# Side-chain swaps in a nanobody against RelE

The binding site on RelE, an addiction module toxin, poses a mixed chemical problem. Its strands and helices display greasy side chains close to charged ones, so a binder must cover nonpolar surface while also accommodating glutamate, lysine and arginine. All structures and binding effects described here are predicted by computer, and none is measured in a laboratory.

The target sequence is: MYEIIISEKLSKKLIKLRKKNILQFNAIFKKAEEIQIDPQRYKNLRYPLNNLKRVHIDSHFVLLYSVDEETKTIILEDFIHHDFAY

The starting nanobody is: QVQLQESGGGLVQPGGSLRLSCAASGFTFSEYFMYWVRQAPEKGLEWVSTIFDDGDITYYKDSVKGRFTVSRDNAKNTLYLQMNSLKPEDAAQYYCARGYSLRGAFKYRGQGTQVTVSS

Backbone model:
């Protein structure tokens, strides 16, 4: 099972999201647990962000993450509207 | 400017305990997740623990779960790491950190404090 690190960018969004939308906040961590089991499951973004992976949290928002295979760690990088995650 | 200063390291026997502290200044401490990381000789920087801005959610590297406890006092701008049941493999320079990114793995960190575990 992979370990989780949360980027500073995402952490700032999570602080606000907990107050504004607790359902999305909880959904992010539920998805992160799924990613810990199979981190290579989801598709990468296009170049130049092709080292990032995206996964839908709901119909409009995605979680961006990266995988460090040397340390068996997933890095939760950002949470954005899917229109910006090409 | 962000300043972080670790203290509380030292020499301890296996099975012993230490409590590390990190004094933070130059930013609004209570608005940031904080991290403990460590570096042993011949090894890269290793994540140890994460604590959320209000201290309610924590994560630990598997090898330290049940032995280490991260906490924070936002009124004192201080981060803590209680280390119990110390093992030789825990010996390292310990850093507190604010922020993580792929390119700069823990962008803001202090000078560190040395933990030595000797038989």
């Amino acid at each position: 099972m992979y370990e989780i690190i949360i980027s500073e960018k995402l952490s700032k969004k999570l602080i606000k999201l907990r107050k504004k939308n607790i359902l999305q906040f909880n959904a992010i961590f539920k998805k992160a647990e799924e990613i810990q089991i199979d981190p290579q499951r989801y598709k990468n973004l296009r170049y130049p962000l092709n080292n990032l992976k995206r996964v839908h949290i709901d119909s409009h928002f995605v979680l961006l993450y990266s995988v460090d295979e040397e340390t068996k760690t997933i890095i939760l990088e950002d949470f954005i509207h899917h229109d910006f995650a090409y | 400017q962000v300043q972080l200063q670790e203290s509380g390291g030292g020499l301890v026997q296996p099975g012993g305990s230490l409590r590390l502290s990190c004094a933070a200044s130059g930013f609004t401490f209570s608005e940031y997740f904080m991290y403990w990381v460590r570096q042993a000789p011949e090894k890269g920087l290793e994540w140890v623990s994460t604590i959320f801005d209000d201290g309610d959610i924590t994560y630990y590297k598997d090898s330290v779960k049940g032995r280490f406890t991260v906490s924070r006092d936002n009124a004192k701008n201080t981060l803590y790491l209680q280390m119990n049941s110390l093992k030789p493999e825990d010996a390292a320079q310990y850093y507190c950190a604010r922020g993580y990114s792929l390119r700069g793995a823990f962008k803001y960190r202090g000078q560190g404090t040395q933990v030595t575990v000797s038989s």

Each round makes one swap in the best design so far. Residues are numbered sequentially along each chain, not by an antibody scheme, and CDR1 to CDR3 are the nanobody's variable loops.

## F33I

Can isoleucine replace phenylalanine in CDR1? The swap ranks worse, and the starting design stays. F33 lies against target I6, S11, L14 and I15, a mostly nonpolar patch. Isoleucine may be too short to cover it, but the variant cannot be placed reliably, so its contacts are unknown.

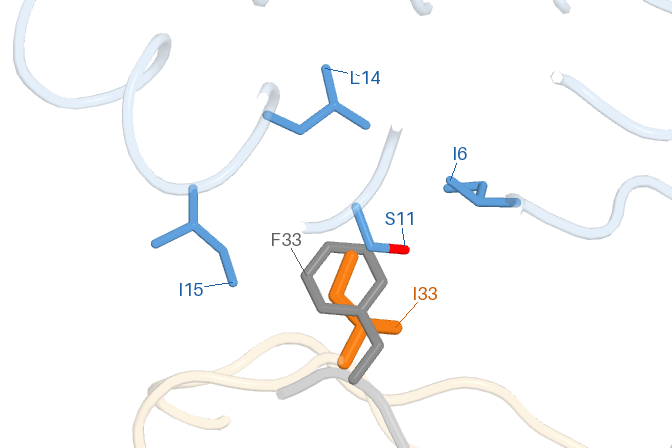
F33I with target I6, S11, L14 and I15; close-ups show the old side chain in gray, the new in orange and target residues in blue. Only one of the repeated predictions is pictured each time, with dashes for its possible hydrogen bonds; the description keeps to bonds found in a majority of the models.

## Y100E

What does glutamate do in place of this CDR3 tyrosine? It is predicted to weaken binding and is dropped. Y100 rests on target I5 and I75, and its backbone hydrogen-bonds to that of target E8. A charge probably suits those isoleucines poorly, although there is no dependable model of this complex to check.

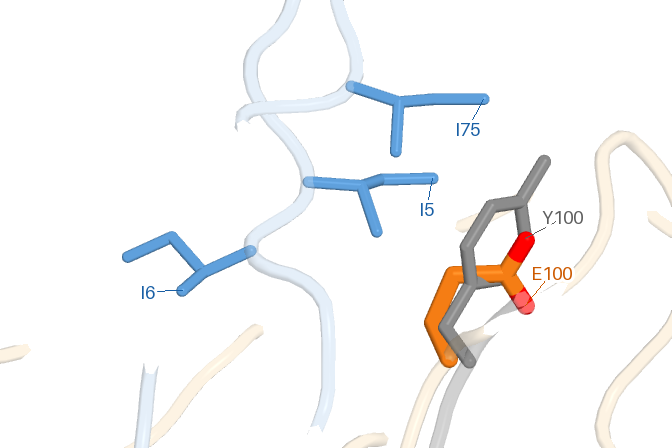
Y100E with target I5, I6 and I75.

## Y59M

How does methionine compare with tyrosine in CDR2? The modelled interface improves, and M59 is carried forward. Y59 only grazes target I6 and F29, whereas M59 settles against target I4. A flexible, nonpolar chain may fit this strand more easily than a rigid ring.

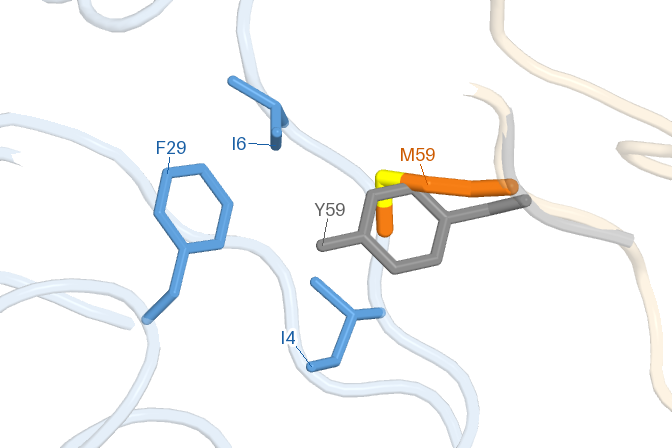
Y59M with target I4, I6 and F29.

## D54N

What happens when this CDR2 aspartate becomes a neutral amide? The variant scores above the best design so far and replaces it. D54 forms a salt bridge with target R18, which N54 hardly reaches in this model. Binder D53 and D56 are also acidic, so removing one charge may ease repulsion within the loop.

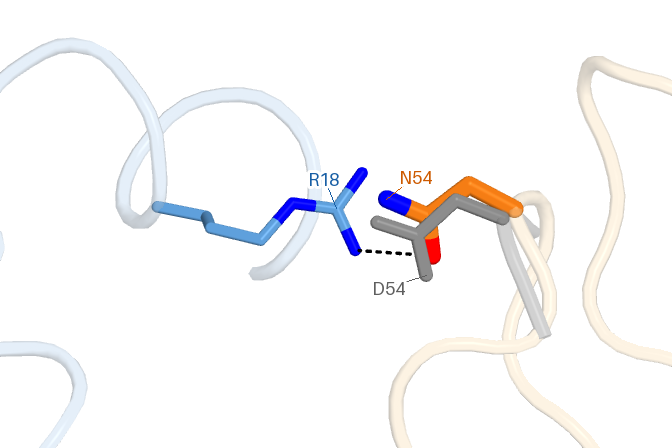
D54N with target R18.

## Y35N

What follows from shrinking this CDR1 tyrosine to asparagine? The design comes out far ahead in the prediction, and N35 is kept. Y35 hydrogen-bonds to the backbone of target I6, while N35 makes no lasting target contact. Elsewhere, binder R98 now packs against target E8. Removing the ring may let its neighbors settle, but the contacts alone do not explain so large a gain.

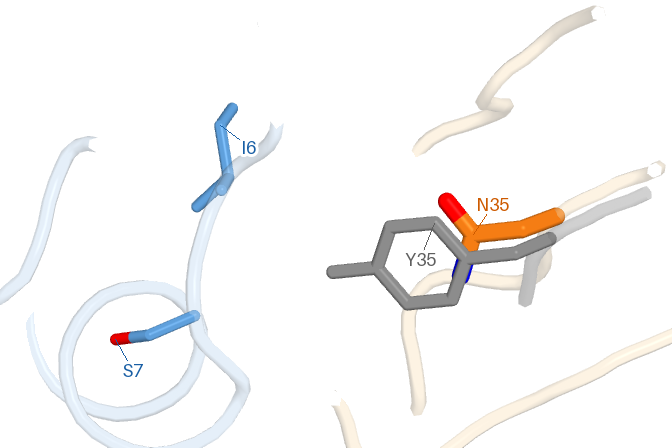
Y35N with target I6 and S7.

## Y100I

Does isoleucine suit position 100 in CDR3? It scores below tyrosine, which stays. I100 still touches target I5 but loses target I75 and the backbone hydrogen bond to target E8. Binder R98 and L102 also lose their packing against target E8 and E77, respectively. Nonpolar character seems insufficient without the ring's reach.

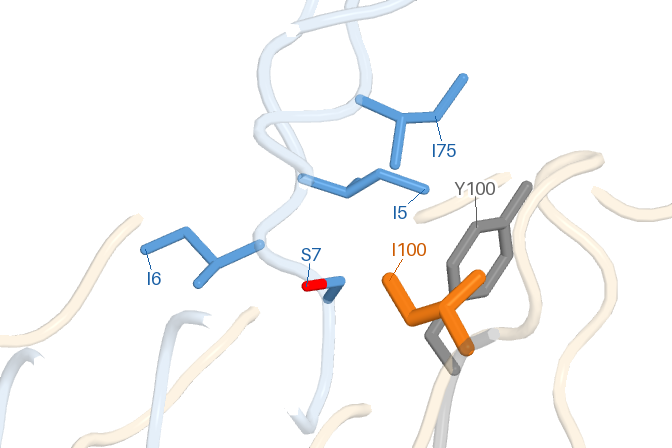
Y100I with target I5, I6, S7 and I75.

## G99D

How does aspartate fare in place of this CDR3 glycine? The modelled interface deteriorates, so glycine remains. G99 hydrogen-bonds through its backbone to target E8, whereas D99 presses a like charge against that glutamate, a probable source of repulsion. Binder Y32 stops packing against target E8 and K12, and binder R98 against E8.

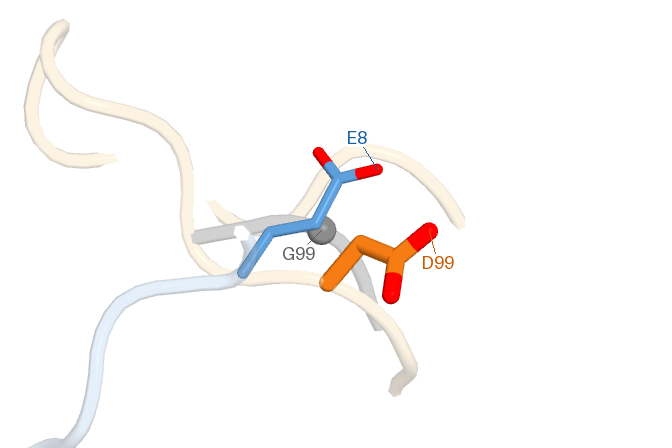
G99D with target E8.

## G99R

And arginine at the same position? It ranks far worse than glycine and is discarded. R99 lies against target E8 and forms a salt bridge with it, but the backbone hydrogen bond goes, as does the packing of binder R98. Since both charges fall behind, the loop probably needs glycine's small size or backbone freedom.

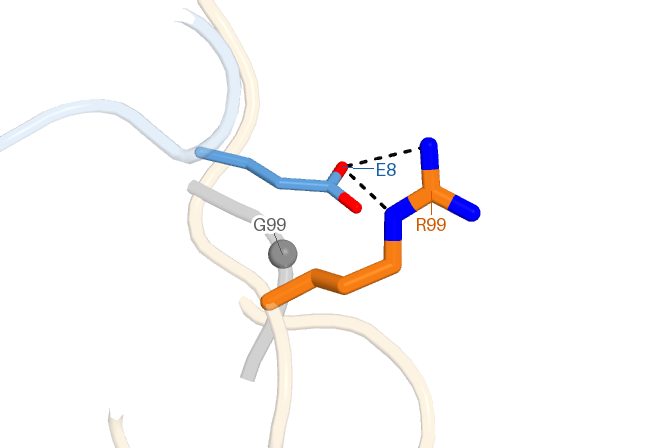
G99R with target E8.

## F52L

What changes with leucine in place of this CDR2 phenylalanine? Predicted binding is about level, and F52 stays. The ring covers target I6, F25 and F29, while leucine keeps only F29, so those extra contacts appear dispensable. Binder R98 also loses its packing against target E8, which suggests that this loss alone explains little in other rounds.

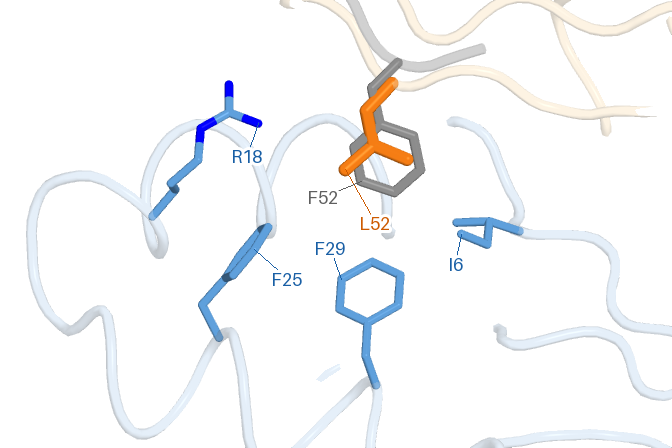
F52L with target I6, R18, F25 and F29.

## F33Y

What does a hydroxyl on this CDR1 ring do? It is predicted to weaken binding greatly, and F33 is retained. Y33 keeps target I6 and S11 but trades L14 and I15 for S7 and E8, hydrogen-bonding to the target backbone at I6 and E8. Binder F52 shifts from target F25 to L14 and I15, binder D56 gains packing against target R18, and binder R98 loses its own against E8. The hydroxyl may draw the ring out of its nonpolar seat.

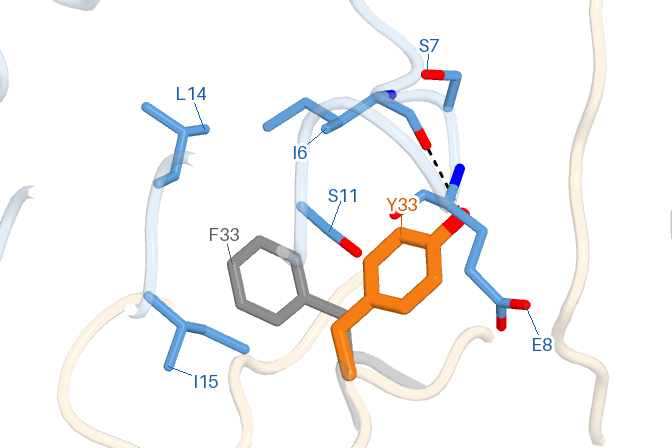
F33Y with target I6, S7, E8, S11, L14 and I15.

## M59R

Can arginine stand in for methionine in CDR2? The variant comes out behind in the prediction and is set aside. M59 touches target I4 and I6 in the best design so far, while R59 reaches only I4, and binder R98 loses its packing. Both chains are flexible, but a charged tip is probably a poor match for isoleucines.

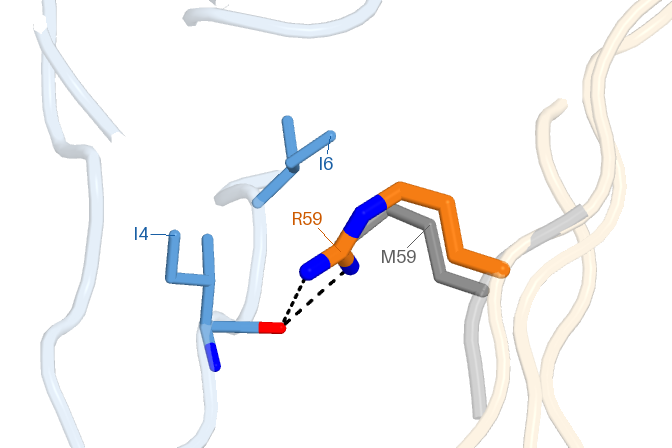
M59R with target I4 and I6.

## R98D

What does reversing this CDR3 charge do? The modelled interface deteriorates sharply, so R98 stays. Arginine lies along target E8 and forms a salt bridge with it, whereas aspartate sets a negative charge nearby, probably turning attraction into repulsion. Binder Y32 loses its packing against E8, and the hydrogen bonds from binder G99 to E8 and binder N54 to target R18 disappear.

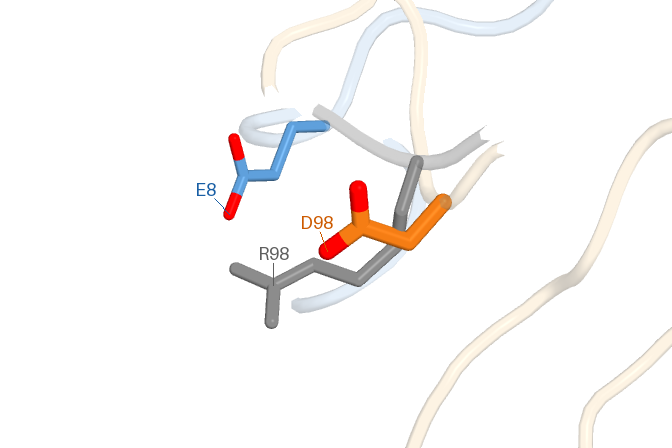
R98D with target E8.

## M59Y

How does tyrosine fare back at CDR2 position 59, now alongside binder N35 and N54? It scores far below methionine, which is kept. Y59 touches target F29 as well as I4 and I6, but target E8 loses the packing of binder R98 and the hydrogen bond from binder G99. The ring may gain its local contact by unsettling CDR3.

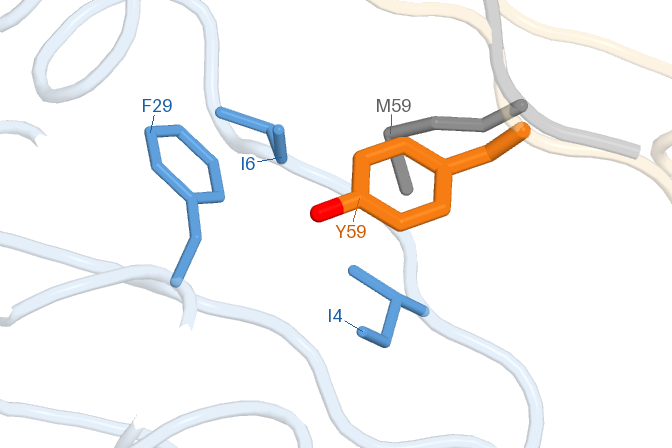
M59Y with target I4, I6 and F29.

## N54A

What if this CDR2 asparagine is trimmed to alanine? The swap ranks worse and is not adopted. In the best design so far, N54 hydrogen-bonds to target R18, which alanine only brushes. Asparagine outranks both aspartate and alanine, suggesting a preference for a polar but uncharged group.

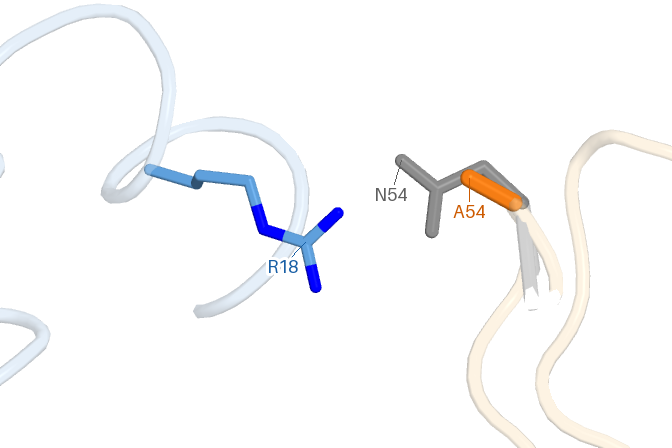
N54A with target R18.

## F33M

Does methionine suit position 33 in CDR1? Binding is predicted to weaken, and phenylalanine remains. M33 keeps target I6, S11 and L14 but misses I15, and binder R98 loses its packing. A slender chain seems to fill this patch less well than a flat ring.

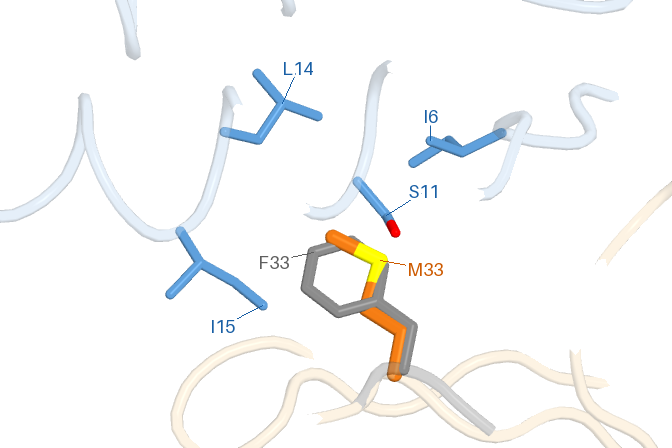
F33M with target I6, S11, L14 and I15.

## D53R

What comes of exchanging this CDR2 aspartate for arginine? The design falls far behind in the prediction, so D53 stays. Aspartate touches target I15 and forms a salt bridge with target R18. With arginine, the nanobody sits differently, and R53 meets target E8 and hydrogen-bonds to the backbone of target I6. Repulsion from R18 may drive the move.

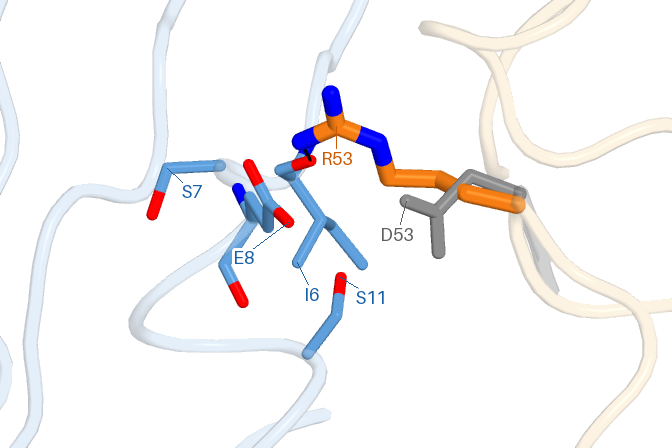
D53R with target I6, S7, E8 and S11, the old binder overlaid on the new pose.

## The resulting design

The best design overall carries Y35N, D54N and Y59M. It ranks far better than the start, and its interface is predicted with confidence.

Its sequence is: QVQLQESGGGLVQPGGSLRLSCAASGFTFSEYFMNWVRQAPEKGLEWVSTIFDNGDITMYKDSVKGRFTVSRDNAKNTLYLQMNSLKPEDAAQYYCARGYSLRGAFKYRGQGTQVTVSS

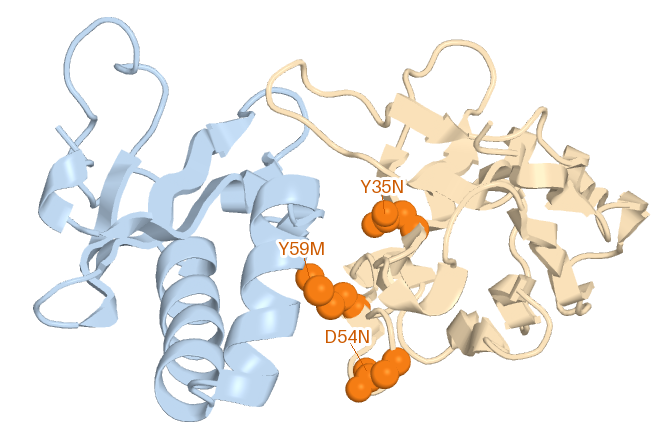
The whole final complex, with the target in pale blue, the binder in pale orange and side chains that differ from the start as orange spheres.

## What RelE wants from a binder

Over the target's nonpolar surface, the predictions favor phenylalanine at binder position 33, tyrosine at 100 and flexible methionine at 59, while 52 accepts either phenylalanine or leucine. Around target E8, they favor a positive R98 beside a small G99 in the binder. Around target R18, they favor an acidic D53 and a neutral, polar N54. At binder position 35, asparagine is preferred to bulky tyrosine.

Binder Y32, W47, D56, I57, K61, D62 and L102 complete the modelled interface, but no swap tests them.

The predictions argue against placing like charges beside target E8 or R18, putting charged groups on the target's strand isoleucines, and adding a hydroxyl to binder F33. A new salt bridge or hydrogen bond can accompany a worse rank, so weigh each added contact against what it displaces.